# Binder replacements against an addiction module antidote protein

The target is an addiction module antidote protein from Alphaproteobacteria.

Target sequence: MQSSELIHQLTDQPLVRDLSVEAAQAVLALRYCILCRRGERDPMPELERRWGNILAARRYRLVVEAIGHMWPEPFAVAPPCCPRVSFDEALLAAIVGAASRRDRVHFDWLTAEMLGSDAREMLFVALENFIRARAPRRV

Starting binder: MKYVKISVTASDDDEEIEIEVIIKSDEEIIALAIALSKVLREYVGSKSLIARALRRILKQLKYILLNSEEGRRIYYERRR

Computed backbone of the complex, before any changes:
Amino acid sequence: MQSSELIHQLTDQPLVRDLSVEAAQAVLALRYCILCRRGERDPMPELERRWGNILAARRYRLVVEAIGHMWPEPFAVAPPCCPRVSFDEALLAAIVGAASRRDRVHFDWLTAEMLGSDAREMLFVALENFIRARAPRRV
Amino acid sequence: MKYVKISVTASDDDEEIEIEVIIKSDEEIIALAIALSKVLREYVGSKSLIARALRRILKQLKYILLNSEEGRRIYYERRR
């Protein structure tokens, strides 16, 4: 392996626009939810608009709450307008992707050093419920 | 020779820890991620300053490994 390939990636923070649409939406929605919490605002109307689906919005909020209860330290988000993701936001993008593929092994790889077995199961199920709710209902 | 510096800080009410790691090769990235993973798996849920700092380092390393098929494959094989 060339000595600089991975090192170059350490110096280049990813852009929100380079994420999949699914991952970018999840990252931006988290930034919004944290702003709403700080401002004592209800995030649900905007979450519903983002996915066109109140069930998806409700399930996403449960994902946010699960992270807030289980993460060993505060989950760091970038400012709402920041074009780049934080490393925590990149992790959210990755676990959304893993759950979308039903790839529990990859999800565990991403989270095993931070979450115990029960917490990983709870978060993975919450993510699957959100992803399933995003799919067209009743079809 | 190129290198990358990772600097992380963890703090609580009375204490702050700063750790700086200098990485000079892709092999060091993989080796460090594996070593940190093995150590941190024994301290899941710990809120100690050292555990928090080490998790922050590992998080950055694993993000990089996510973007490399070969790095991810090697990490999986050695971690298991």
């Amino acid at each position: 392996m060339q000595s600089s390939e991975l090192i170059h990636q350490l110096t280049d923070q990813p852009l929100v626009r380079d994420l999949s649409v699914e991952a970018a939406q999840a990252v931006l929605a988290l930034r919004y939810c944290i702003l709403c919490r700080r401002g004592e605002r209800d995030p649900m109307p905007e979450l519903e608009r983002r996915w066109g689906n109140i069930l998806a919005a409700r399930r996403y909020r449960l994902v946010v709450e699960a992270i807030g209860h289980m993460w060993p330290e505060p989950f760091a988000v970038a400012p709402p307008c920041c074009p780049r993701v934080s490393f925590d936001e990149a992790l959210l993008a990755a676990i959304v992707g893993a759950a979308s593929r039903r790839d529990r092994v990859h999800f565990d790889w991403l989270t095993a050093e931070m979450l115990g077995s029960d917490a990983r199961e709870m978060l993975f199920v919450a993510l699957e419920n959100f992803i399933r709710a995003r799919a067209p209902r009743r079809v | 020779m190129k290198y990358v510096k990772i600097s992380v800080t963890a703090s609580d009410d009375d204490e702050e820890i700063e750790i700086e790691v200098i990485i000079k090769s892709d092999e060091e990235i993989i080796a460090l991620a594996i070593a940190l993973s093995k150590v941190l798996r024994e301290y899941v849920g710990s809120k100690s300053l050292i555990a928090r700092a080490l998790r922050r380092i590992l998080k950055q390393l694993k993000y990089i490994l996510l973007n490399s098929e070969e790095g991810r494959r090697i990490y999986y094989e050695r971690r298991r």

All structures and binding effects here are computed rather than measured, and may be mistaken.

## Design 1

For K24M + R55W + R79E, predicted binding is down. The binder's R55, on helix 2, originally rests against target P72, while K24 and R79 only graze the target. The variant has no reliable modelled placement, so contacts cannot explain the loss. The starting binder remains the working design.

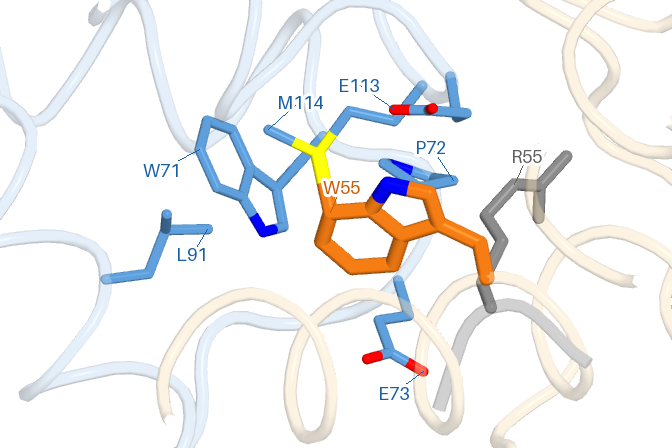
R55W near target P72, E73 and M114, with the old side chain gray, the new one orange and target residues blue. Throughout, dashed lines are the polar contacts of just the one model drawn; some don't hold up in repeat predictions, and the text doesn't count them.

## Design 2

K59I + Y63L yields a much tighter predicted binder. On helix 2, position 59 trades a salt bridge with target D88 for packing against F87 and L91. The smaller L63 keeps target A90 but releases P14 and F87. This greasy patch probably suits compact hydrophobic side chains. Both replacements enter the working design.

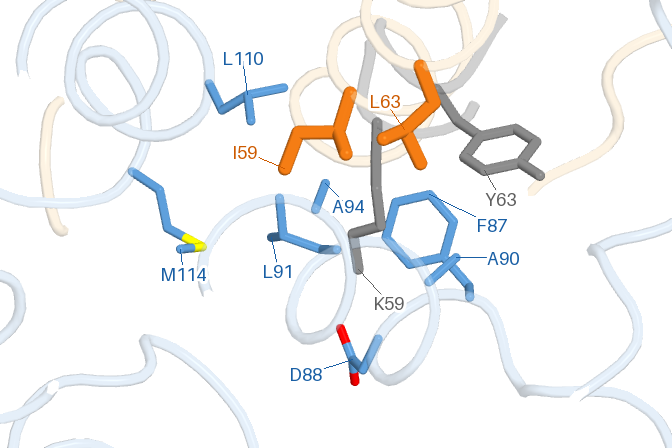
Y63L and K59I beside target F87, D88, A90 and L91.

## Design 3

Variant R52K + I59K + L66S behaves as a compromised binder in the model. K59 forms salt bridges with target E73 and D88 but leaves F87, and K52 loses its bridge to E73. S66 gives up leucine's packing on target W109 and L110. The new charge pairs apparently cannot repay these losses.

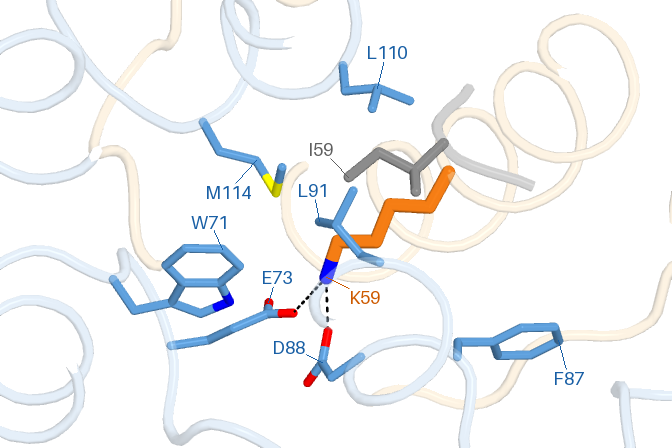
I59K among target E73, F87, D88 and L91.

## Design 4

D26V + R41Y + Q60N greatly hurts predicted binding. On helix 1, D26 hydrogen-bonds to the backbone of target S4 and L6, which valine's side chain cannot do. Binder I29 also loses target L6 and I7, suggesting that this edge loosens. Y41 gains packing on target A112 and E113, and N60 moves from Q13 to F87.

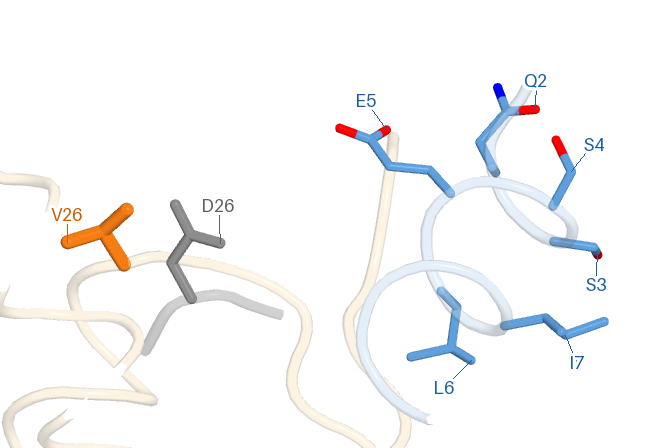
D26V beside target S3, S4, L6 and I7.

## Design 5

The K2A + K62L variant is predicted to bind far worse. L62 preserves packing on target W109 and L110, but lacks lysine's salt bridge to E113 and hydrogen bond to the W109 backbone. The missing amine is a likely cause, although A2 also loses target H8.

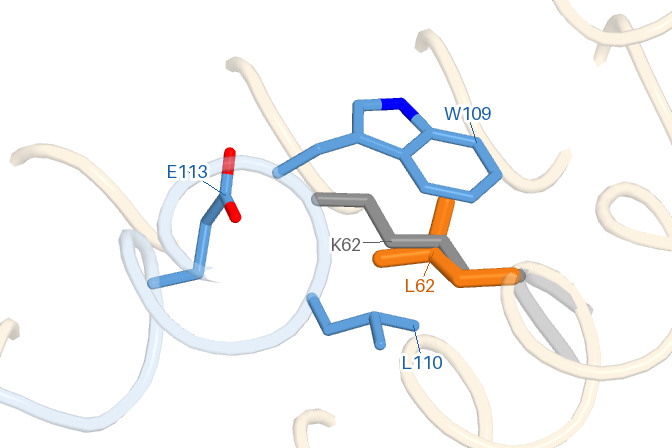
K62L against target W109, L110 and E113.

## Design 6

For L63H + S68A + Y75F, computed binding is sharply down. H63 touches target P14 instead of A90, A68 slips from target L6, and F75 retains W109. A polar ring may fit the hydrophobic site at 63 less well than leucine.

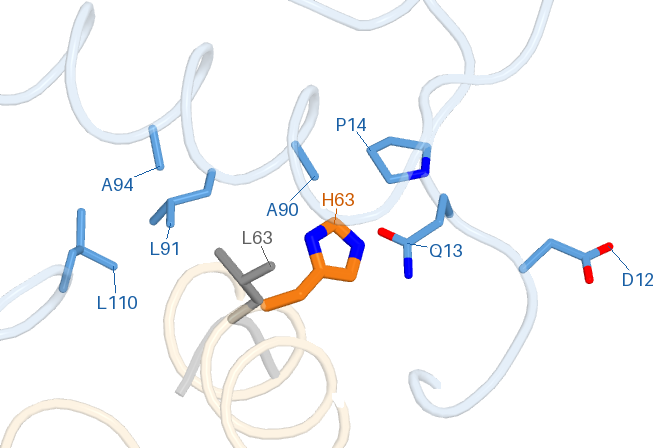
L63H near target P14, A90 and L91.

## Design 7

Y3F + L58K + Y76Q yields a much looser predicted binder. Beforehand, L58 packs against target E113 and Y76 covers W109, while Y3 scarcely reaches I7. Losing nonpolar surface at 58 and 76 could matter, but the new complex is too uncertain to interpret.

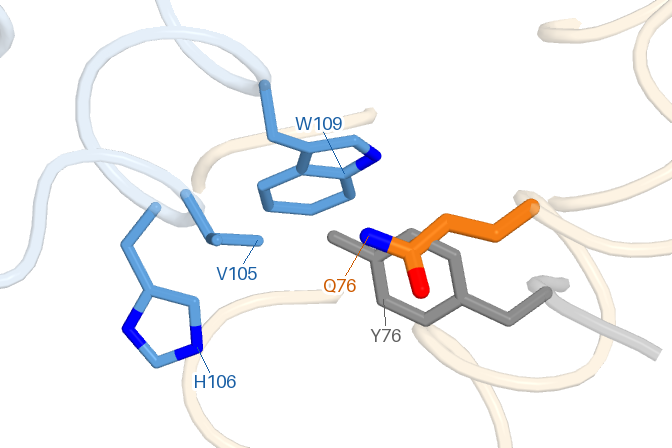
Y76Q near target V105, H106 and W109.

## Design 8

Variant R41Q + R56K + Q60R behaves as an improved binder in the model. Q41 hydrogen-bonds to target E113, which arginine only brushed. R60 exchanges a hydrogen bond to target Q13 for packing on L10 and F87, plausibly helped by its long side chain. K56 surrenders target F87 and a salt bridge to E73. Credit cannot be divided, and all three join the working design.

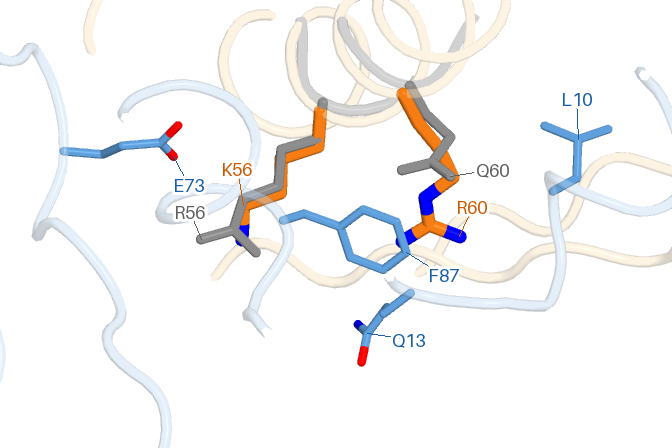
Q60R and R56K near target L10, Q13, E73 and F87.

## Design 9

I64V + R72Q helps predicted binding. The smaller V64 keeps isoleucine's contacts with target L6, Q9 and L10. On helix 3, Q72 swaps packing on target W109 for a hydrogen bond to H106. That bond may contribute, though neither replacement is tested alone. Both pass into the working design.

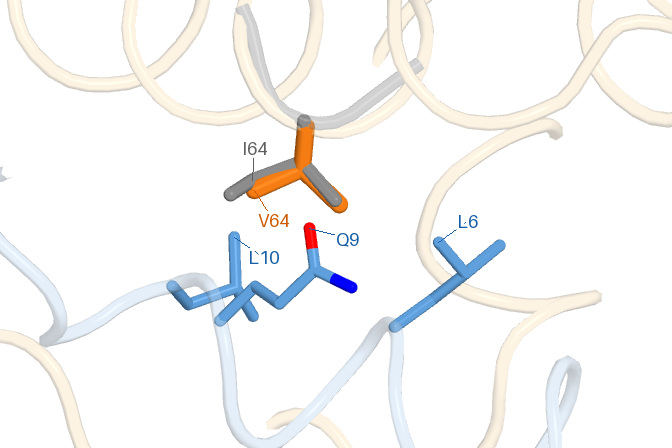
I64V against target L6, Q9 and L10.

## Design 10

The L58A + N67A variant is predicted to bind worse. Both replacements shorten helix 2 side chains: A58 no longer holds against target E113, and A67 cannot make asparagine's hydrogen bond to Q9. Either loss could account for the decline.

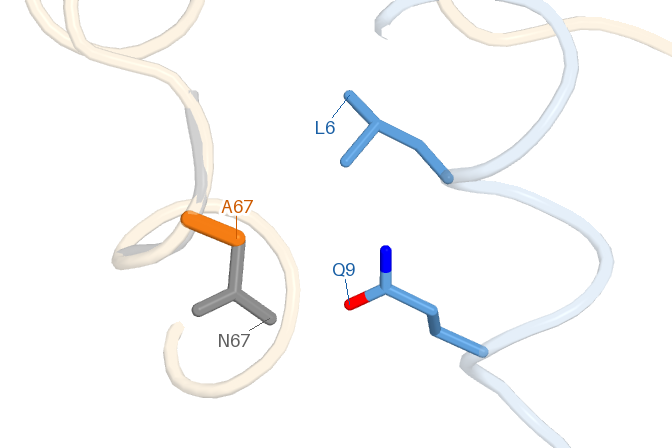
N67A beside target L6 and Q9.

## Design 11

For I6L + Y75I, predicted binding is down. Binder L6, on strand 1, now packs on target L10, and I75 touches both H106 and W109. Elsewhere, binder L65 loses target W109 and N67 loses its bond to Q9, perhaps outweighing the local gains.

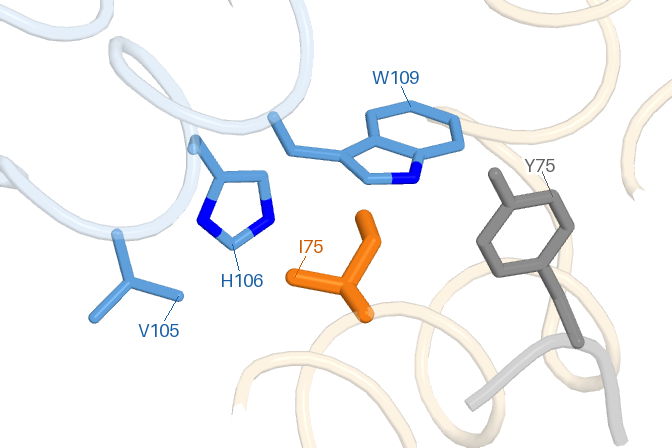
Y75I near target H106 and W109, with the old binder overlaid on the new pose.

## Design 12

S46V + K62N yields a much looser predicted binder. N62 still touches target W109, but loses the backbone hydrogen bond and the E113 salt bridge, as leucine did. Lysine's reach and charge therefore seem important. V46 makes no lasting contact, and neighbouring G45 loses its backbone bond to target M114.

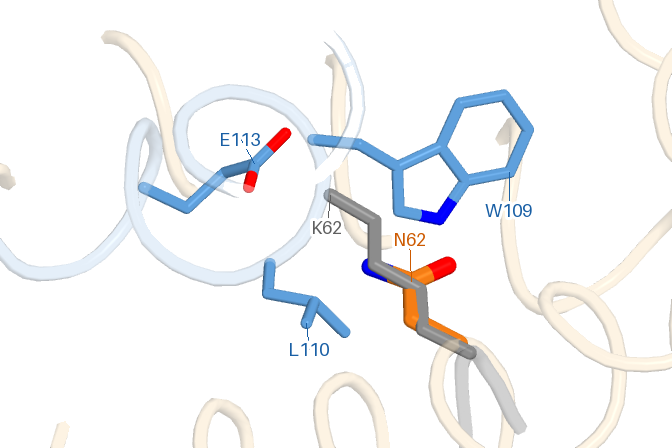
K62N beside target W109, L110 and E113.

## Design 13

Variant S37G + R55Y behaves as a severely compromised binder in the model. G37 lacks the hydroxyl that bonds to target E113. R55 lies along target P72, E113 and M114 and pairs with E73, whereas tyrosine retains only M114. Both replacements remove a partner for a glutamate, a plausible cost.

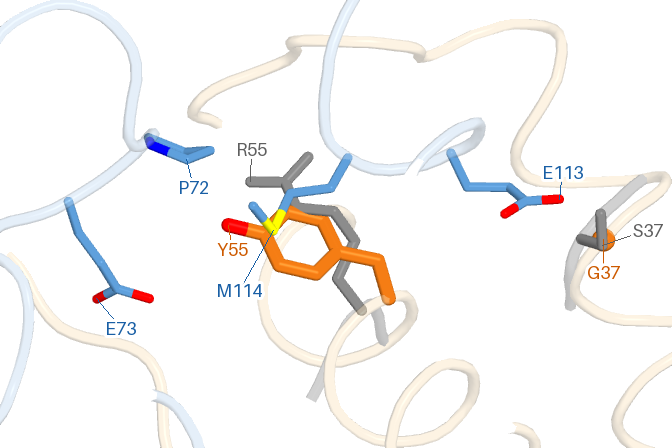
R55Y and S37G near target P72, E73, E113 and M114.

## Design 14

I6V + R55Y + L58Y greatly hurts predicted binding. Both tyrosines hydrogen-bond to target E113, and V6 packs on L10. However, position 55 again loses target P72 and E73, binder L40 leaves E113, and G45 loses its bond to M114. The rings may crowd a site better served by flexible arginine.

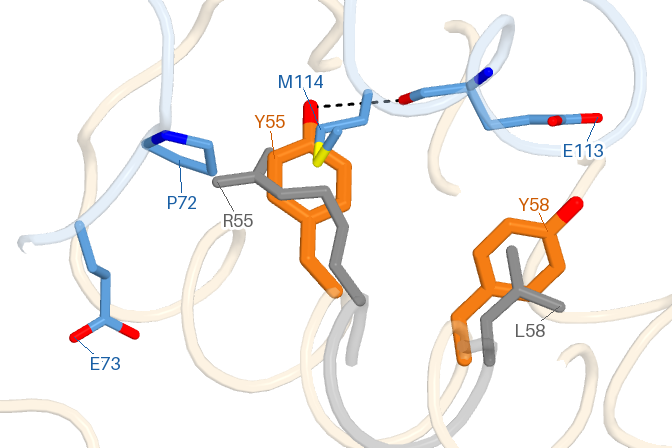
R55Y and L58Y around target P72, E73, E113 and M114.

## Design 15

The L40Q + K56R + L66Q variant is predicted to bind far worse. Q40 still packs on target E113, and R56 restores the E73 bridge. Q66 trades packing on target W109 and L110 for a hydrogen bond to H106, while binder Q72 loses its own. As with serine, a polar residue at 66 seems a poor substitute for leucine.

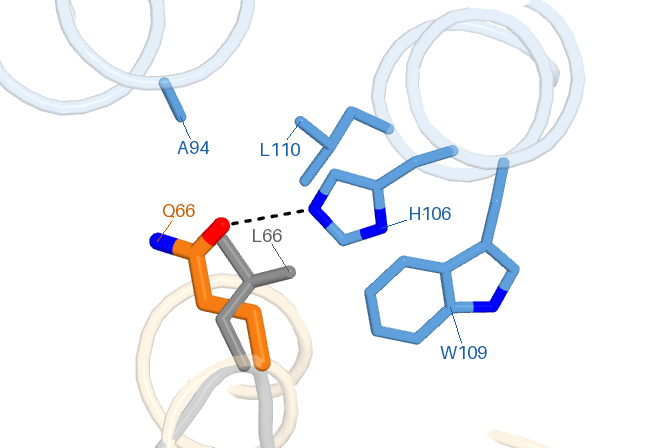
L66Q among target H106, W109 and L110.

## Design 16

For Y3E + L65N, computed binding is sharply down. E3 finds no stable partner, and N65 abandons leucine's packing on target W109. Binder I23 and I29 also lose target L10, and V64 loses L6, suggesting a wider disturbance of the hydrophobic surface.

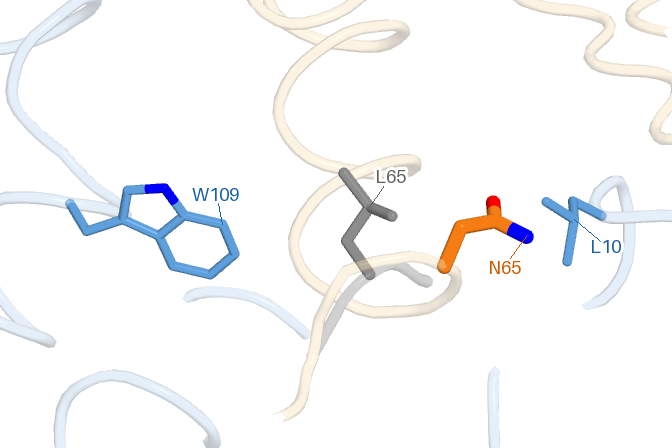
L65N near target L10 and W109.

## Design 17

S37H + G45Y yields a much looser predicted binder. H37 preserves the hydrogen bond to target E113. Y45 packs on target G116 but loses glycine's backbone bond to M114, and binder V44 leaves E113. The loop may need glycine's small size and flexibility to lie against the target.

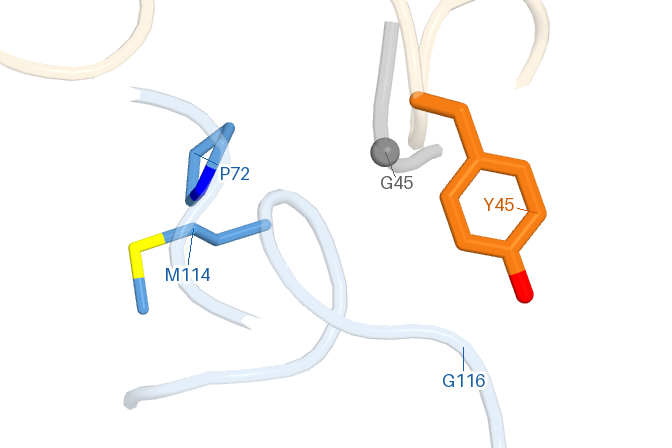
G45Y near target P72, M114 and G116.

## What the target favors

Design 9 is the best overall, carrying K59I + Y63L + R41Q + R56K + Q60R + I64V + R72Q. It is predicted to bind far better than the start, with a confidently modelled interface.

Final binder: MKYVKISVTASDDDEEIEIEVIIKSDEEIIALAIALSKVLQEYVGSKSLIARALRKILIRLKLVLLNSEEGQRIYYERRR

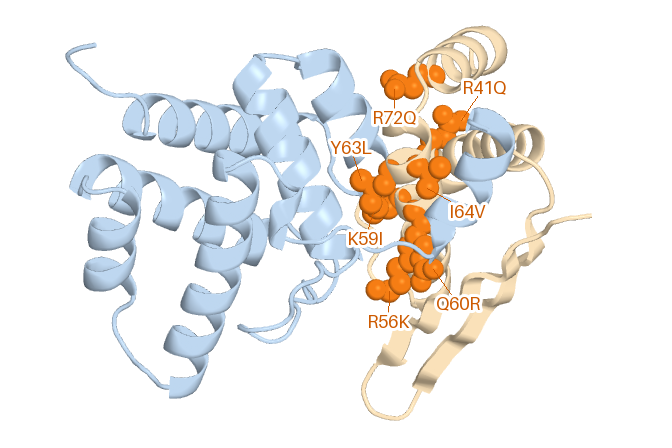
The final complex, with the target pale blue, the binder pale orange and side chains that differ from the start as orange spheres.

Every design combines replacements, so preferences at single positions are inferences. The predictions favor compact hydrophobic side chains at binder positions 59 and 63, facing target L91 and A90, with R60 alongside on F87. Binder I29 and V64 cover target L6 and L10, while L65, L66, Y75 and Y76 surround W109.

Among polar contacts, the predictions favor lysine at binder position 62 and a hydrogen-bond donor at 37 for target E113, with leucine at 58 packed against it. They also favor arginines at 52 and 55 for target E73, D26 for the N-terminal backbone, N67 for Q9, Q72 for H106, and G45 for the M114 backbone.

They argue against aromatic rings at binder positions 45 and 55, polar residues at 65 and 66, and removing the charge at 26 or 62. On this target, a new salt bridge or hydrogen bond appears to be poor compensation for lost hydrophobic packing.